The target is TsaE from Chitinophagales, a bacterial protein that helps make the tRNA modification threonylcarbamoyladenosine. The site combines greasy helix and loop residues with neighboring strands and some lysines. The binder is an antibody Fv. Nothing here is measured: the structures are predicted, and every change in binding is a computational model's assessment of them.

Target sequence: MTKNFSLSSLERLPDLASEIFLFCPNKKIFALSGEMGSGKTTLIGALCRMLGVKDRVTSPTFPIVNEYYATGRISHIDLYRLNSISEVLNIGIEEYLAGNEYCFIEWPQLIKILLPSDTVFIKIECDKEKRKITITSS

Starting design: VH: DVQLQESGPGLVKPSQSLSLTCTVTGYSITSIDFWNWIRQFPGNELEWMGYIDFDGDTAYNPSLKSRISITRDTSKNQFFLQLNPVTTEDTATYYCARLEHGSRYLAYWGQGTLVTVSA VL: DIKMTQSPSLMSASPGEKVTMTCSASSSISYVYWYQQKPRSSPKPWIYLTSKLISGVPARFSGSGSGTSYSLTISSMEAEDAATYYCQQILLKVLTFGAGTKLEIK

Predicted structure:
Amino acid sequence: MTKNFSLSSLERLPDLASEIFLFCPNKKIFALSGEMGSGKTTLIGALCRMLGVKDRVTSPTFPIVNEYYATGRISHIDLYRLNSISEVLNIGIEEYLAGNEYCFIEWPQLIKILLPSDTVFIKIECDKEKRKITITSS
Amino acid sequence: DVQLQESGPGLVKPSQSLSLTCTVTGYSITSIDFWNWIRQFPGNELEWMGYIDFDGDTAYNPSLKSRISITRDTSKNQFFLQLNPVTTEDTATYYCARLEHGSRYLAYWGQGTLVTVSA
Amino acid sequence: DIKMTQSPSLMSASPGEKVTMTCSASSSISYVYWYQQKPRSSPKPWIYLTSKLISGVPARFSGSGSGTSYSLTISSMEAEDAATYYCQQILLKVLTFGAGTKLEIK
Repeated sequence: MTKNFSLSSLERLPDLASEIFLFCPNKKIFALSGEMGSGKTTLIGALCRMLGVKDRVTSPTFPIVNEYYATGRISHIDLYRLNSISEVLNIGIEEYLAGNEYCFIEWPQLIKILLPSDTVFIKIECDKEKRKITITSS
Repeated sequence: DVQLQESGPGLVKPSQSLSLTCTVTGYSITSIDFWNWIRQFPGNELEWMGYIDFDGDTAYNPSLKSRISITRDTSKNQFFLQLNPVTTEDTATYYCARLEHGSRYLAYWGQGTLVTVSA
Repeated sequence: DIKMTQSPSLMSASPGEKVTMTCSASSSISYVYWYQQKPRSSPKPWIYLTSKLISGVPARFSGSGSGTSYSLTISSMEAEDAATYYCQQILLKVLTFGAGTKLEIK
């Protein structure tokens, strides 16, 4: 299943976050692709706010994983700096994927084939001043 | 019913380019999954060559990385193999196959097409 | 890169015999996948995630193993089981096949 959105204004970001959850009911694992500065962390922030997160959502580029809490644990993972399978295994990625908890992954390319079948893939493409968002879910 | 069908020339001269097409019916190549090329040599050894995924990202066998290109045309629901240059050692039956994302096995294979590289 | 070594390369079995073939990885992997190929046909998926049978595969087939050592077993050989069996692994985005075990009926 694939759905496309166009985002021309950050004011519509809460609406997009709502549409993503409506398109992907009961999905917990979200993998976001896009170039640096495309809005991956900003979109994850909107999704987390929809889930009740009060904390500031920032990119976990250095710590690799940030955790937030709402009705349960929410994991935010940034794989940008990882280059090998051993590094991926060392962060315990499989534990975050096996839980029935929300998990948001930036820069998933190294591990896309490893991700569970119920993963939601979000691709953000910059088209001049607009963002094209493609949601792919099984 | 998902079906994959290889097509292209069966004979290619050494030092030239091998170009093959896989036509997919019954499933969109932009839907979740990975679209692979595999070849089988006359001695029956299988070699995974590479894939293009639903997002258009590619991965290649390191042994082929300097010679291989996998591309797609989503409007025709096709993906392509280019191997350049070829030698007689590239003579093989070439398969396209769909790898399922979650279970990670090659679920659907084409029938294969024999490509002979000969002067 | 992970090398996959299959053993034996060729074997024969009489109807009713137990058959076991092995697949070894050069370093630890999580799962192995098996394919059956008959002459003039493309490989067919047979066993996935080490031990799970593809739909339609006879119950006499089983898969097992962990770490670097995996096997495919046929509890009672039948003539239709004569084929070549390939194991495969995937680590991240690189796939590797074994060289195959050709199983013949006596």

Numbering runs sequentially along each chain. Binder residues are marked VH or VL, and unmarked ones belong to the target. Each mutant is compared with the parent, the best design so far.

## Mutant 1: VH F34T

VH F34 rests against K112 and I113. What happens with VH F34T, a small polar replacement?

Prediction: It scores far below the parent, with no reliable pose. Threonine probably cannot cover the nonpolar surface that the ring does.

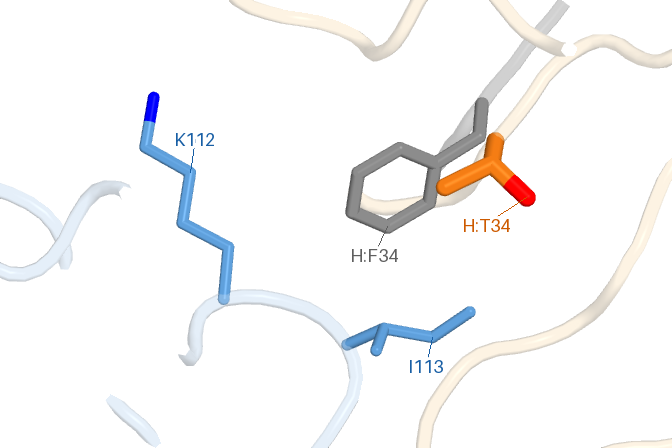
VH F34T beside K112 and I113, with the old side chain gray, the new one orange and target residues blue. Throughout, dashed lines are the polar contacts of just the one model drawn; the discussion ignores those that don't recur across predictions.

## Mutant 2: VL I90L

VL I90 also touches I113. Does moving its branch point, with VL I90L, matter?

Prediction: It ranks about level, so the parent stays. Leucine keeps the contact, suggesting that either shape fits.

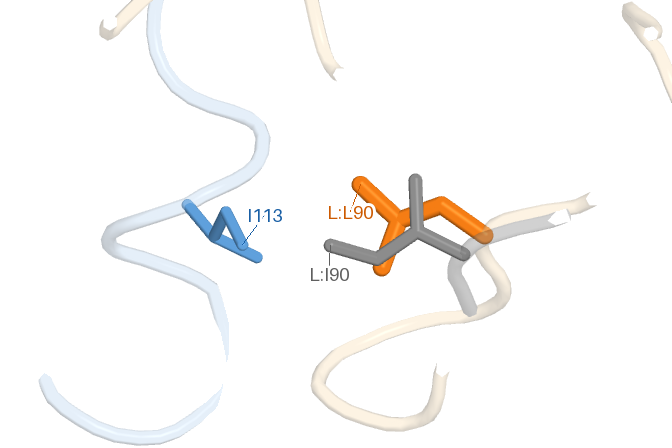
VL I90L next to I113.

## Mutant 3: VH I32A, VL I90F

VH I32 lies against F121, T136 and S137, and VL I90 against I113. How does VH I32A with VL I90F fare?

Prediction: A large loss, and the model cannot place the binder with confidence. Alanine may leave a gap, or phenylalanine may crowd I113.

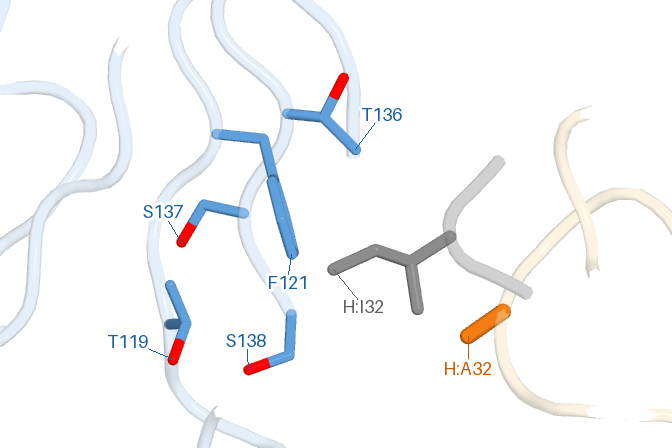
VH I32A near F121, T136 and S137.

## Mutant 4: VH F34M

Can VH F34M, greasy but flexible, take over the ring's contacts with K112 and I113?

Prediction: It ranks far worse, with no trustworthy pose. Taken with threonine, this suggests the position needs the ring's broad, rigid face as well as its hydrophobicity.

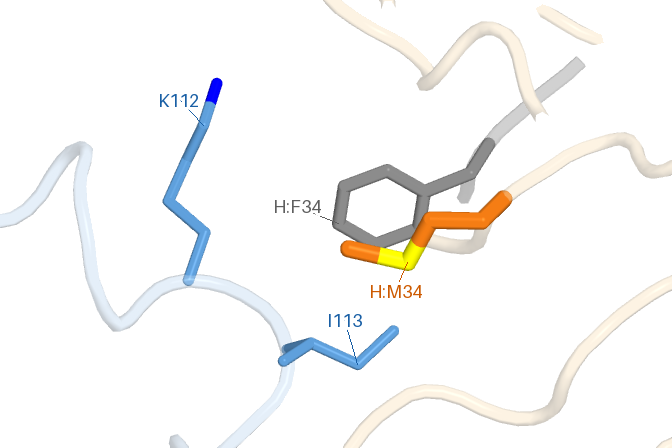
VH F34M alongside K112 and I113.

## Mutant 5: VH Y51M/R104I

VH Y51 grazes I113, and VH R104 leans on L114. What does VH Y51M/R104I do?

Prediction: It scores far below the parent and finds no convincing pose. Isoleucine may lack arginine's reach, or the tyrosine may brace nearby side chains.

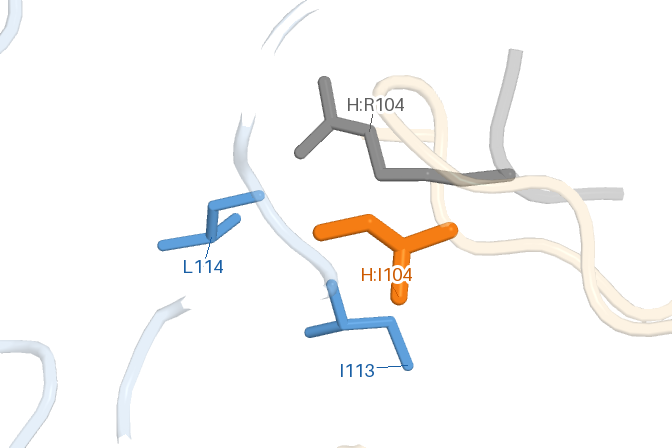
VH R104I near I113 and L114.

## Mutant 6: VH F34A, VL L91Y

VH F34 covers K112 and I113, while VL L91 meets I85. What follows from VH F34A with VL L91Y?

Prediction: The mutant is predicted to bind far more weakly, in no settled orientation. Losing the VH F34 ring could be enough, so we learn little about the tyrosine.

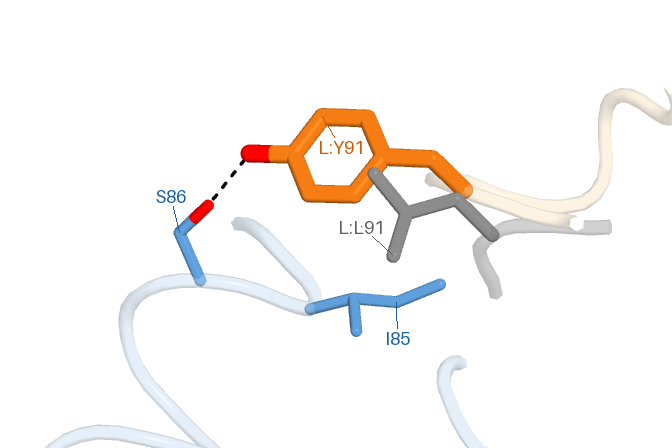
VL L91Y by I85 and S86.

## Mutant 7: VH S31L/Y51L/L99A

VH S31 has no consistent target contact, VH Y51 brushes I113, and VH L99 presses against it. How does VH S31L/Y51L/L99A rank?

Prediction: Far worse, with the pose unresolved. Shrinking the side chains around I113 may loosen the fit, though no swap is tested alone.

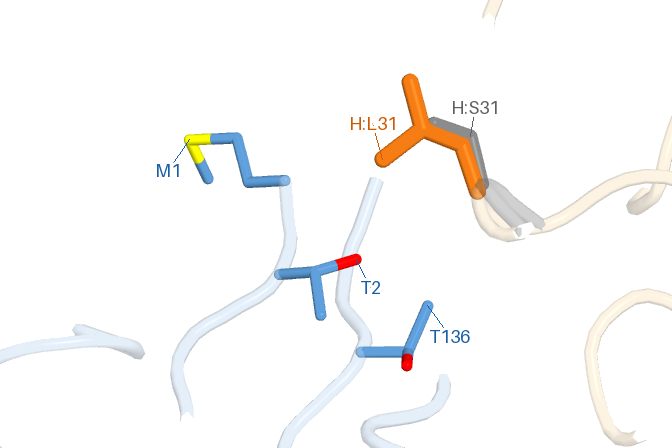
VH S31L laid onto the parent's pose, near M1, T2 and T136.

## Mutant 8: VH D55E/D57Y

VH D55 and VH D57 both form salt bridges with K112, and VH D55 also hydrogen-bonds to the K123 backbone. What comes of VH D55E/D57Y?

Prediction: A gain, making this the new parent. VH E55 keeps both interactions and adds side-chain packing with K123. VH Y57 gives up its salt bridge and settles against S33, Q109 and K123. Elsewhere, VH R104 gains hydrogen bonds to the I113 and L114 backbone.

With VH D53 and VH E55 serving K112, another acid may be worth less than a ring's coverage, although the swaps share the credit.

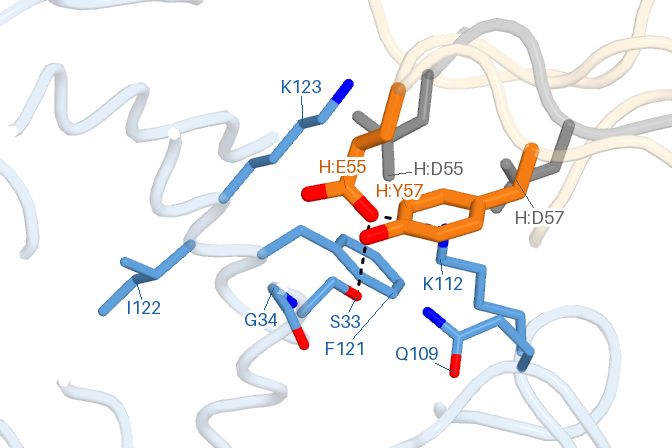
VH D55E/D57Y among S33, Q109, K112 and K123.

## Mutant 9: VH Y51K/G102D

In this parent VH Y51 sits against I113, and VH G102 skims S117. What is the effect of adding charges with VH Y51K/G102D?

Prediction: It scores far below the parent, without a dependable pose. Lysine beside greasy I113 is probably costly, and aspartate could restrict a loop that relies on glycine's flexibility.

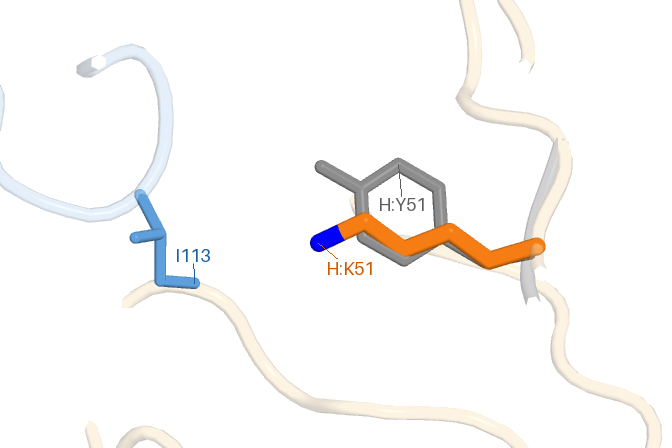
VH Y51K beside I113.

## Mutant 10: VH E55A/Y57D/R104K

VH E55 engages K112 and K123, VH Y57 covers S33, Q109 and K123, and VH R104 hydrogen-bonds to the I113 and L114 backbone. How does VH E55A/Y57D/R104K compare?

Prediction: A large loss, with no credible pose. The starting design tolerates VH D57, so suspicion falls more on the missing VH E55 acid, or on lysine's poorer imitation of arginine's hydrogen bonding.

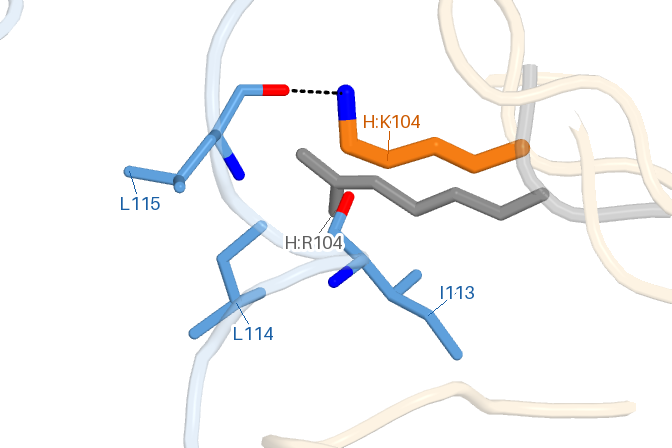
VH R104K near I113, L114 and L115.

## Mutant 11: VL L92S

VL L92 contacts S84, I85 and L110. What happens when VL L92S makes it small and polar?

Prediction: It ranks better and becomes the parent. Serine still touches I85 and now hydrogen-bonds to the L110 backbone, which may repay the lost packing.

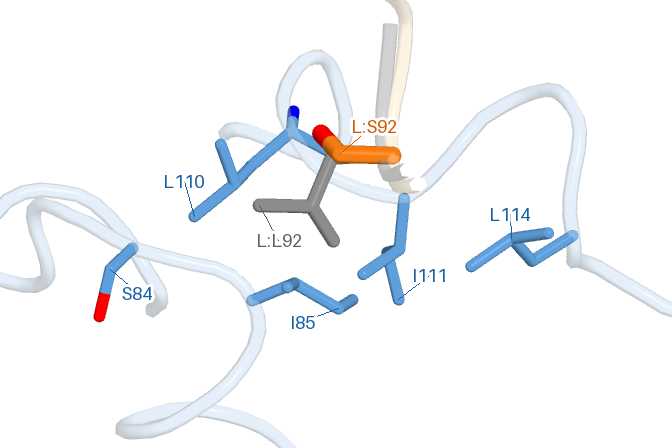
VL L92S near S84, I85 and L110.

## Mutant 12: VH I32L, VL L91E

VH I32 rests on F121 and T136, and VL L91 on I85. Where does VH I32L with VL L91E land?

Prediction: Below the parent. Both new residues keep those contacts, with VH L32 also reaching S138 and VL E91 reaching L89. VH R104 gains a salt bridge to E94, but VH Y51, VH E55 and VH Y57 each lose some packing. A charge against greasy neighbors may be the cost, or the leucine may shift the fit.

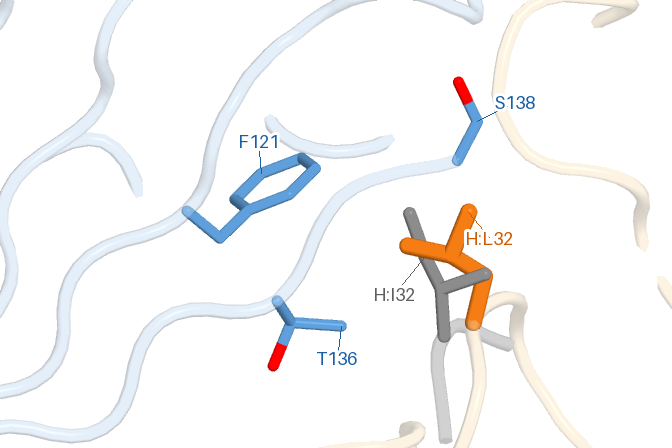
VH I32L by F121, T136 and S138.

## Mutant 13: VL I54V/S92L/K93N

VL I54 makes no lasting target contact, VL S92 touches I85 and bonds to the L110 backbone, and VL K93 grazes Q109, L110 and I113. What does VL I54V/S92L/K93N bring?

Prediction: It scores above the parent and replaces it. The restored VL L92 meets I85, V88 and L110, VL N93 nestles against L110, and VL V54 stays clear of the target. Since serine beat leucine earlier, the best choice may depend on its neighbor. Removing the lysine's charge could help, but no swap is isolated.

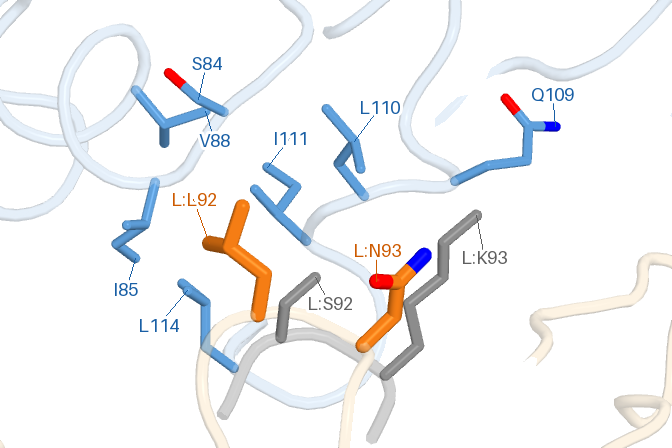
VL S92L/K93N near I85, V88 and L110.

## Mutant 14: VH I32V/E55L

VH I32 contacts F121, T136 and S137, while VH E55 pairs with K112 and bonds to the K123 backbone. How does VH I32V/E55L do?

Prediction: It ranks far worse, with no reliable pose. Leucine cannot make the salt bridge, and valine may underfill the space by F121.

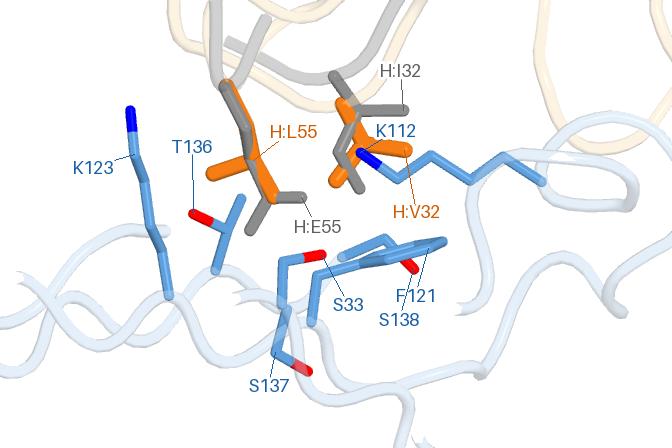
VH I32V/E55L near K112, F121, K123 and T136.

## What the target wants

The best design is mutant 13, predicted to bind far more tightly than the start and with a confidently modelled interface. It carries VH D55E/D57Y and VL I54V/K93N.

Final design: VH: DVQLQESGPGLVKPSQSLSLTCTVTGYSITSIDFWNWIRQFPGNELEWMGYIDFEGYTAYNPSLKSRISITRDTSKNQFFLQLNPVTTEDTATYYCARLEHGSRYLAYWGQGTLVTVSA VL: DIKMTQSPSLMSASPGEKVTMTCSASSSISYVYWYQQKPRSSPKPWIYLTSKLVSGVPARFSGSGSGTSYSLTISSMEAEDAATYYCQQILLNVLTFGAGTKLEIK

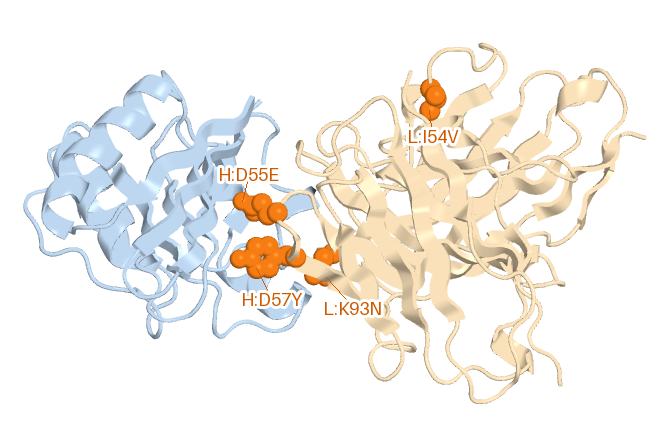
The final complex, with the target pale blue, the binder pale orange and side chains that differ from the start as orange spheres.

The predictions favor a nonpolar surround for I113. The clearest case is the ring of VH F34, supported by VH Y51 and either isoleucine or leucine at VL 90. They favor acids at VH 53 and VH 55 for K112, with VH Y57 alongside. VH H101 and VH R104 supply hydrogen bonds to the backbone between K112 and L115.

At the edges, VH I32 and VH F54 cover F121 and T136, while VL L91, VL L92 and neutral VL N93 cover the patch around I85 and L110. Serine is also viable at VL 92.

The predictions argue most directly against giving up VH F34. More tentatively, because these swaps come in combinations, they disfavor shrinking VH I32, replacing VH Y51 or VH R104, removing the acid at VH 55, and putting charges against I113 or I85.